Substitutions in an antibody Fv against a PqqA binding protein

The target is a PqqA binding protein from Acetobacteraceae, or possibly one domain of it.

Target sequence: MTEAPHVVAEGTVLSFARGHRLQHDRVRDVWIVQAPEKAFVVEGAAPHILRLLDGKRSVGEIIQQLAIEFSAPREVIAKDVLALLSELTEKNVLHT

Starting antibody Fv, VH and VL: VH: QITLKESGPTLVKPTQTLTLTCTFSGFSLDTIGVWVSWIRQPPGKALEWLASINGFFANVYNPSLKSRLTVTKDTSKNQVVLTMTNMDPVDTATYYCARQDKRYLGYWGQGTLVTVSS VL: DIQMTQSPSSLSTSVGDRVTITCRASQDISNYLAWYQQKPGKAPKLLIYDATSLFSGVASRFSGSGSGTDFTFTISSLQPEDVATYFCQQGYDGLLTFGQGTKLEIK

Structure prediction before any mutation:
Amino acid sequence: MTEAPHVVAEGTVLSFARGHRLQHDRVRDVWIVQAPEKAFVVEGAAPHILRLLDGKRSVGEIIQQLAIEFSAPREVIAKDVLALLSELTEKNVLHT
Amino acid sequence: QITLKESGPTLVKPTQTLTLTCTFSGFSLDTIGVWVSWIRQPPGKALEWLASINGFFANVYNPSLKSRLTVTKDTSKNQVVLTMTNMDPVDTATYYCARQDKRYLGYWGQGTLVTVSS
Amino acid sequence: DIQMTQSPSSLSTSVGDRVTITCRASQDISNYLAWYQQKPGKAPKLLIYDATSLFSGVASRFSGSGSGTDFTFTISSLQPEDVATYFCQQGYDGLLTFGQGTKLEIK
């Protein structure tokens, strides 16, 4: 492994990597992440988390907004958000 | 209109697992900010919140009971299911499901009394 | 754990009287406080949410006040149909916690 592991923390600011975007497939009524050579369906909390990635908000700010919007304990939101964003950063879907 | 109804056994023996179903109508768990919650009340005693489930994020459980509780959902049927293991006579209570908006419980089922007795 | 202490535990008063029930949280819960009415054999009914807001269809004689740790529920003029047990509930941390209740009776 030639590249250091990426660490996503609440201070991290993320955006979609080049050629990646969140898209709503209106025909199938599903959300997808479109990548240069593939697309994959995102379900549950994922579309709600990913729509807040603007390259300006920190992960902590995203967590706080979702906790208010979903009336949820911040700890529950944080765990789910950090897990998703870390996975997608490792897969080079998201970057800093 | 929003309705909820609890169903399941009314008599359970000690050590058995209780399974209750909440069937609701007039809303979906796919709605942002909406949770379905389970609450119980022993006869003549205070209400005790058990768990809450929504369509997007992880369930929330009462920490004192978490090891005994599981809540699942079937969003297509508008149902949530409570499972509580190792029932004891002290668990005798009326069990309610309720719709939670934000941090309050605006709509309640009628409740079902579950008696735990040998 | 956020604990809710409700007082008094019971109250007996006359029709037309002003009724006051208090609820204290073990820590600051902002305005995340609700009040419920429960009649014997019935599910609770939400009366007040966010400490001060009347839930839909609730009579205007019911009101709530307070923030932080100290909350008050008031019935401005007690009616016969208000005989019930009243509970407060915090929702600040998403771990819904109820007070022990106040049983209200008419003399």
């Amino acid at each position: 492994m030639t590249e250091a592991p990426h660490v996503v923390a609440e201070g991290t600011v993320l955006s979609f990597a080049r050629g990646h975007r969140l898209q709503h497939d209106r025909v199938r009524d599903v959300w997808i992440v479109q990548a240069p050579e593939k697309a994959f369906v995102v379900e549950g909390a994922a579309p709600h988390i990913l729509r807040l990635l603007d390259g300006k908000r920190s992960v902590g700010e995203i967590i706080q907004q979702l906790a208010i919007e979903f009336s949820a304990p911040r700890e529950v939101i944080a765990k789910d958000v950090l897990a998703l964003l870390s996975e997608l950063t490792e897969k080079n879907v998201l970057h800093t | 209109q929003i309705t909820l109804k609890e169903s399941g056994p009314t008599l359970v023996k000690p050590t058995q697992t209780l399974t209750l179903t909440c069937t609701f109508s007039g809303f979906s768990l796919d709605t942002i900010g909406v949770w379905v919650s389970w609450i119980r009340q022993p006869p003549g005693k205070a209400l005790e919140w058990l768990a809450s489930i929504n369509g997007f994020f992880a369930n929330v459980y009462n920490p004192s009971l978490k090891s005994r509780l599981t809540v699942t959902k079937d969003t297509s049927k508008n149902q949530v299911v409570l499972t509580m293991t190792n029932m004891d006579p002290v668990d005798t209570a009326t069990y309610y499901c309720a719709r939670q908006d934000k941090r309050y419980l605006g709509y309640w089922g009628q409740g079902t009394l579950v008696t735990v007795s040998s | 754990d956020i604990q809710m202490t409700q007082s008094p535990s019971s109250l007996s008063t006359s029709v037309g009287d002003r009724v006051t029930i208090t609820c204290r949280a073990s820590q600051d819960i902002s305005n995340y406080l609700a009040w419920y009415q429960q009649k014997p054999g019935k599910a609770p009914k939400l009366l007040i949410y966010d400490a001060t807001s009347l839930f839909s269809g609730v009579a205007s004689r019911f009101s709530g006040s307070g923030s932080g740790t100290d909350f008050t529920f008031t019935i401005s003029s007690l009616q016969p149909e208000d005989v019930a047990t009243y509970f407060c509930q915090q929702g600040y941390d998403g771990l819904l916690t109820f007070g022990q209740g106040t049983k209200l009776e008419i003399k």

The site on the target combines helical residues (A45, H48, I49, L66, E69, F70, V76, I77, D80) with loop residues (G44, S71, A72, P73). The starting antibody reaches it mainly through the three VH CDR loops. Numbering is sequential along each chain and follows no antibody scheme.

All structures, and all gains or losses in binding, are computed rather than measured. Each design is made from the parent sequence, the best so far, and compared with it.

1. What does VH I32A/G33I do in CDR-H1? Prediction: The pair is computed to be strongly unfavorable. In the parent, VH I32 rests against target H48, E69 and F70, while VH G33 grazes the last two. The variant cannot be placed reliably. Lost packing at 32 or crowding at 33 could be responsible.

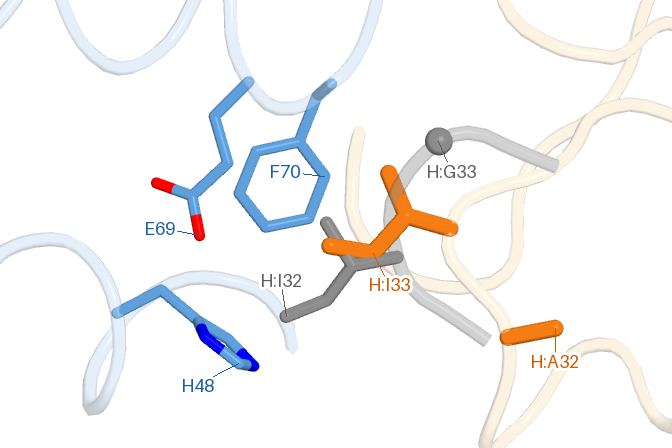
VH I32A/G33I overlaid on the parent pose, with old side chains gray, new ones orange and target H48, E69 and F70 blue. Throughout, dashed lines are the polar contacts of just the one model drawn; the description keeps to bonds found in a majority of the models.

2. How does VH F57M fare with VL D93V? Prediction: This design is computed to be strongly unfavorable. VH F57, in CDR-H2, lies against target A45, F70, I77 and D80, whereas VL D93, in CDR-L3, only brushes target P73. No dependable binding mode emerges afterward. The lost ring is the likelier cause, though this design cannot separate the two.

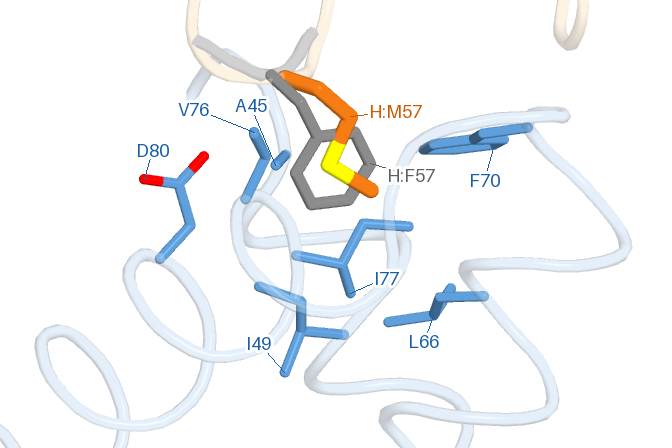
VH F57M among target A45, F70, I77 and D80.

3. What follows from VH W35R/F56K/F57L/K102H? Prediction: The combination is computed to be highly unfavorable. VH W35 normally hydrogen-bonds to the target F70 backbone and touches A72. VH F56 covers target A45, H48 and F70, and VH K102, in CDR-H3, meets target S71. The new contacts are uncertain, but replacing three aromatic residues, two with positive charges, probably suits this largely nonpolar patch poorly.

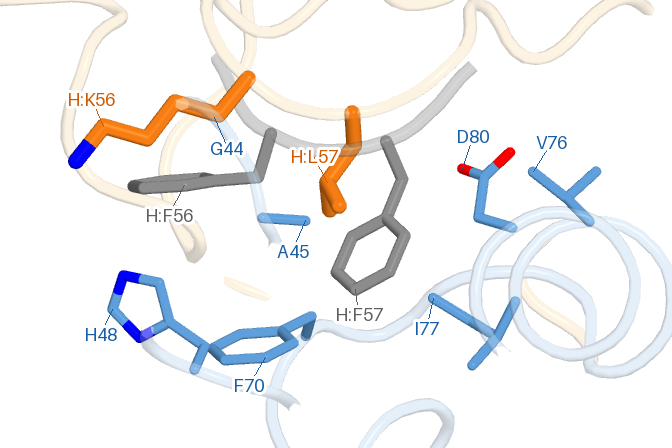
VH F56K/F57L near target A45, H48, F70 and I77.

4. What about VH F57M alone? Prediction: Even by itself, it is computed to be strongly unfavorable. The parent's packing against target A45, F70, I77 and D80 gives way to an unresolved complex. Methionine is also hydrophobic, so the position seems to need the broad, rigid shape of phenylalanine. This substitution could account for design 2.

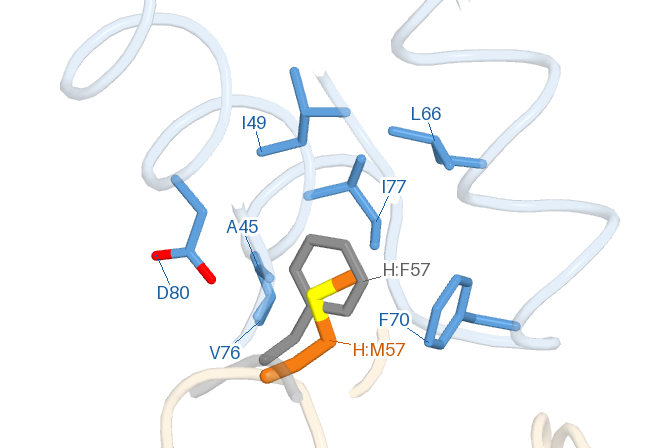
VH F57M with target A45, I49, L66, F70 and I77.

5. How does VH N54V/F56Y/F57R with VL G94L compare? Prediction: It is computed to be very unfavorable. VH N54 and VL G94 originally skim target F70 and P73, respectively, while the two phenylalanines pack around target A45 and F70. The variant has no trustworthy placement. Arginine might pair with target D80, but burying its charge among nonpolar neighbors is plausibly costly.

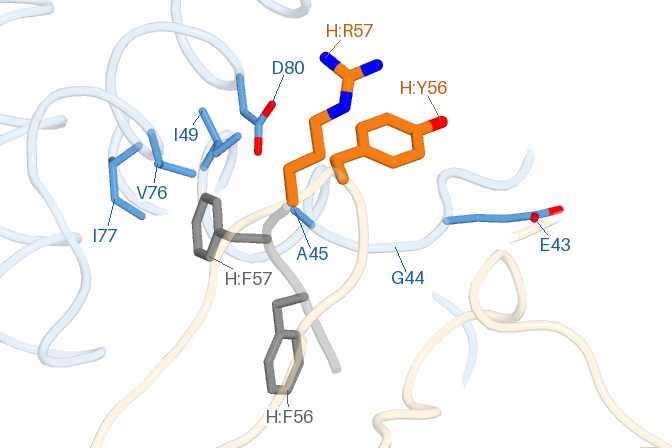
VH F56Y/F57R beside target A45, I49, I77 and D80.

6. What is the effect of VH A58S/K102N? Prediction: The pair is computed to be favorable and becomes the parent sequence. VH S58 keeps alanine's backbone hydrogen bond to target D80 and adds another through its hydroxyl, a good partner for a carboxylate. VH N102 touches target S71 less than lysine does. Elsewhere, VH V60 shifts from target P73 to V76, and VH K66 approaches the like-charged target K79. The added bond may explain the gain, but neither substitution is tested alone.

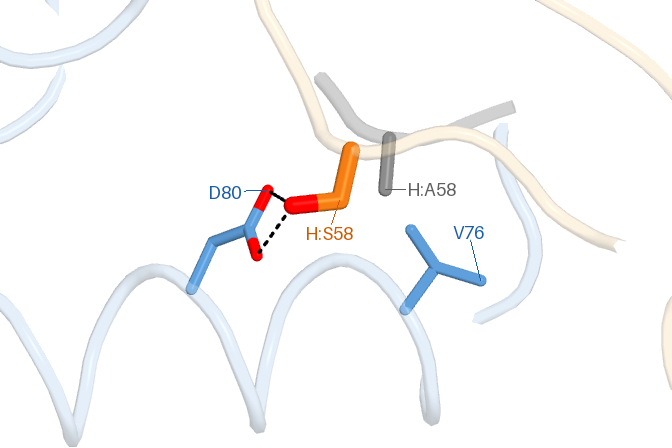
VH A58S next to target V76 and D80.

7. What happens with VH G33Y/F56T/N102S and VL G94F? Prediction: The result is computed to be strongly unfavorable. In the parent, VH F56 contacts target G44, A45, H48 and F70, with a backbone-to-backbone hydrogen bond to A45. Threonine retains only the A45 and F70 packing. VH Y33 and VL F94 turn glancing contacts into packing on target E69 and P73, respectively, and VH S102 stays marginal. The added bulk apparently fails to make up for the lost ring.

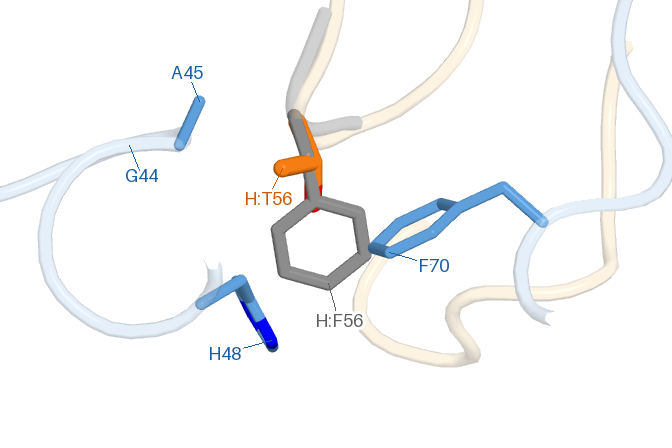
VH F56T facing target G44, A45, H48 and F70.

8. Where does VH G33L/W35M/V60K with VL G94I lead? Prediction: This set is computed to be highly unfavorable. It replaces the indole that bonds to the target F70 backbone, puts a charge where valine meets target V76, and enlarges two glycines at the rim. Any of these could matter, and the modelled complex is too uncertain to say which.

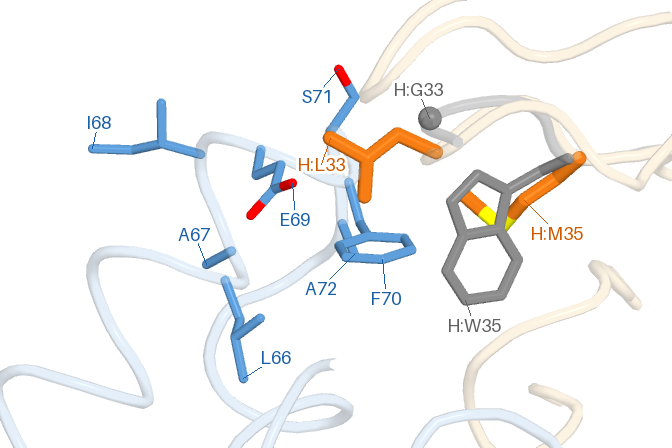
VH G33L/W35M overlaid on the parent pose near target E69, F70, S71 and A72.

9. How does VH I32L/F57A/S58E/V60M perform? Prediction: Together these are computed to be strongly unfavorable. Alanine removes the VH F57 ring, and glutamate puts a negative charge where serine bonds to target D80, inviting repulsion. The side chains meeting target E69 and F70 (VH 32) and target V76 (VH 60) also change shape. Without a reliable structure, these remain possible causes.

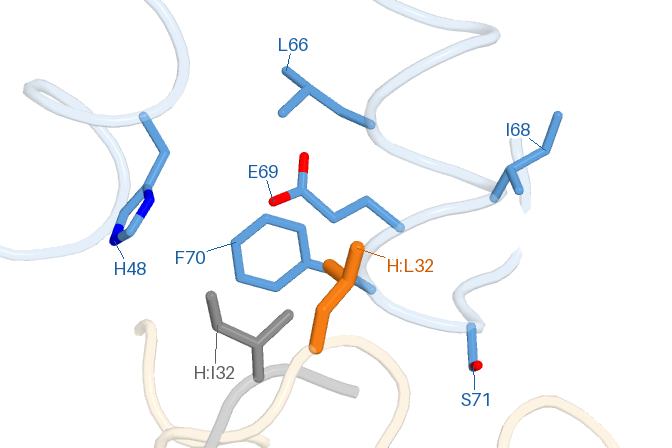
VH I32L overlaid on the parent pose beside target H48, E69 and F70.

10. What does VL D93A change? Prediction: This substitution is computed to be unfavorable. Aspartate and alanine both just brush target P73 and E75, and VH N102 gains packing on target S71. The contacts do not explain the loss.

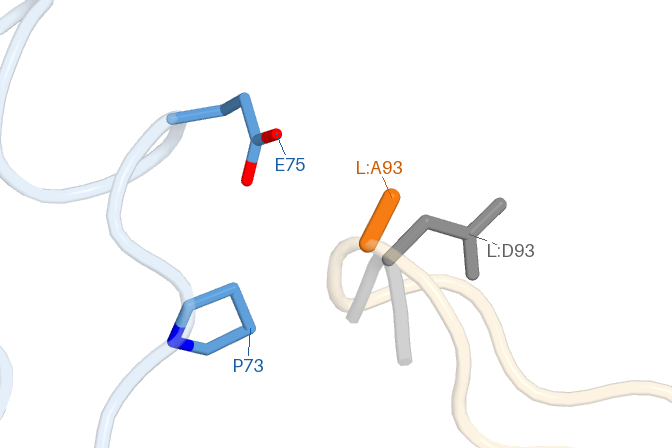
VL D93A near target P73 and E75.

11. What comes of VH I32V/W35F/F57H/V60L? Prediction: The design is computed to be very unfavorable. Phenylalanine at VH 35 lacks a side-chain donor for the target F70 backbone, and histidine at VH 57 offers a smaller, more polar ring. The aliphatic contacts at VH 32 and 60 are also resized. No clear binding geometry results, so the blame cannot be divided.

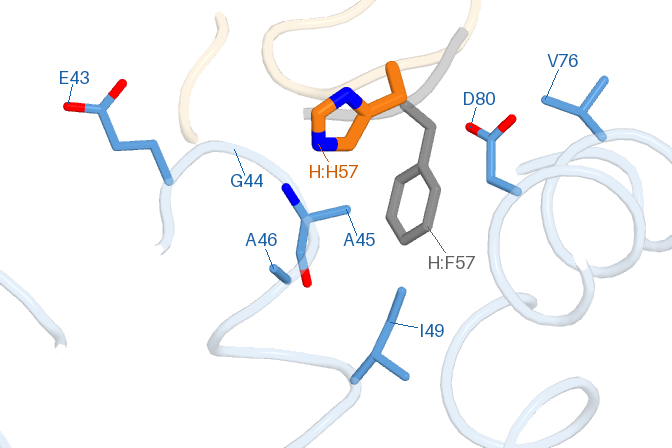
VH F57H overlaid on the parent pose among target A45, I49, V76 and D80.

12. How does VH W35Y compare? Prediction: Tyrosine is computed to be favorable and enters the parent sequence. It preserves the hydrogen bond to the target F70 backbone but gives up packing on A72. VH I32 gains target H48, and VH F57 gains target I49 and L66. Meanwhile, VH F56 and V60 lose packing on target A45 and V76, respectively, and VH K66 leaves target K79. The smaller ring may let neighboring residues settle more closely.

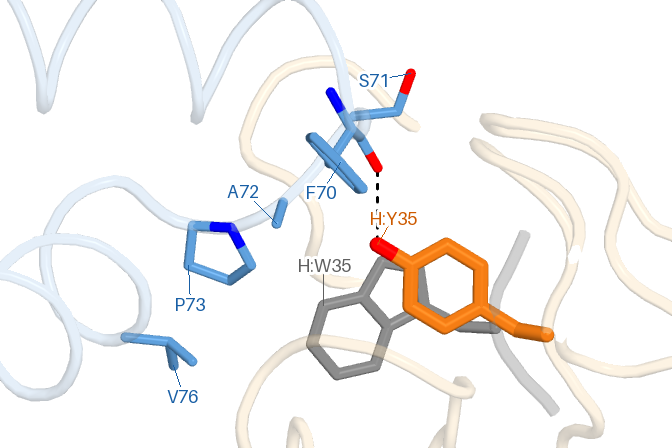
VH W35Y beside target F70, S71 and A72.

13. What does VH D30N/N59P/Q100R with VL D93Q do? Prediction: The set is computed to be favorable, and all four are carried forward. VH Q100 has no lasting target contact, but the longer arginine hydrogen-bonds to the target S71 backbone. VH 30 remains out of steady contact, VH 59 still skims target V76, and VL Q93 brushes target A72 as well as P73. VH F56 regains packing on target A45, VL L95 gains target P73, and VH F57 loses target L66. The arginine bond is a plausible contributor, though it is not isolated.

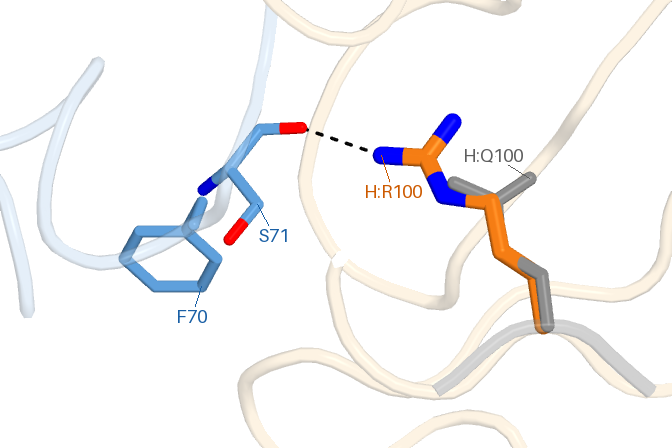
VH Q100R with target F70 and S71.

14. What is the effect of VH N102P? Prediction: It is computed to be about neutral, and the parent sequence stays. VH N102 now hydrogen-bonds to target S71, which proline only grazes. VH R103 also loses its packing there. These contacts seem to contribute little, or proline's rigidity may offset their loss.

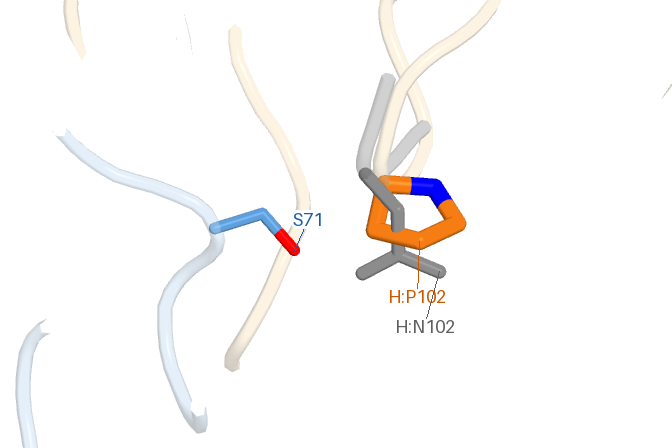
VH N102P next to target S71.

15. How does VH Y35S fare? Prediction: Serine is computed to be unfavorable. The hydrogen bond to the target F70 backbone disappears, and no stable contact replaces it. Both side chains carry a hydroxyl, but serine is probably too short to reach.

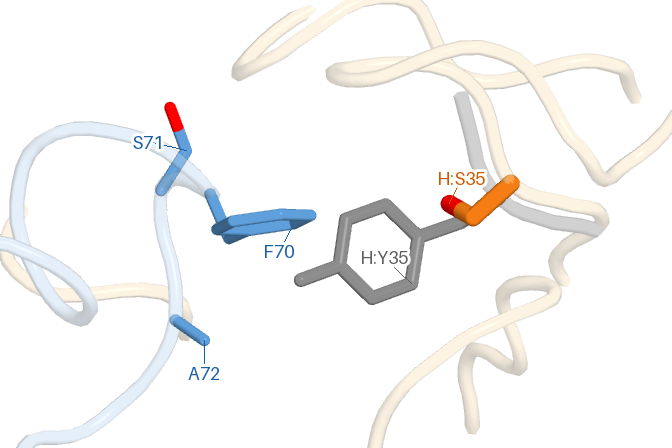
VH Y35S near target F70, S71 and A72.

Design 13 is the best overall and is computed to be far more favorable than the start, with a confidently modelled interface. It carries VH D30N/W35Y/A58S/N59P/Q100R/K102N and VL D93Q.

Final sequence: VH: QITLKESGPTLVKPTQTLTLTCTFSGFSLNTIGVYVSWIRQPPGKALEWLASINGFFSPVYNPSLKSRLTVTKDTSKNQVVLTMTNMDPVDTATYYCARRDNRYLGYWGQGTLVTVSS VL: DIQMTQSPSSLSTSVGDRVTITCRASQDISNYLAWYQQKPGKAPKLLIYDATSLFSGVASRFSGSGSGTDFTFTISSLQPEDVATYFCQQGYQGLLTFGQGTKLEIK

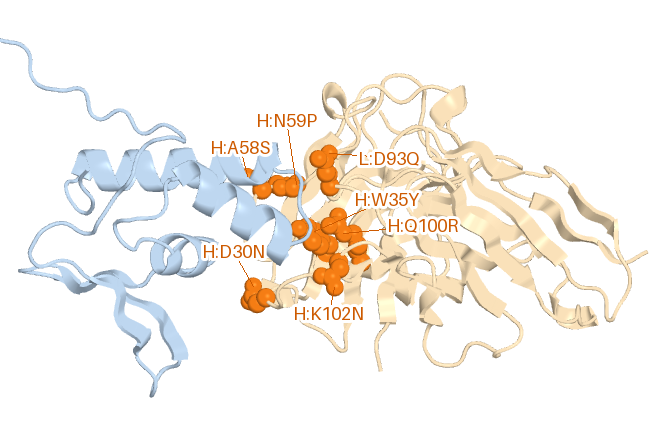
The final complex, with the target pale blue, the binder pale orange and side chains that differ from the start as orange spheres.

For this target, the predictions favor a hydrophobic core of VH I32, F56 and F57 around target F70, with the clearest evidence for phenylalanine at 57. Beside it, VH 35 does best with a donor long enough to reach the target F70 backbone, tyrosine ahead of both tryptophan and serine. The favored designs also offer a small hydroxyl at VH 58 to target D80 and arginine at VH 100 to the target S71 backbone, though each arrives with other substitutions. Nonpolar VH V60 and VL L95 cover target P73, while VH 102 tolerates proline in place of asparagine. The predictions argue against losing the core rings, shortening VH 35 to serine or placing alanine at VL 93, and, less directly, against charges in the core or bulky residues at VH 33 and VL 94.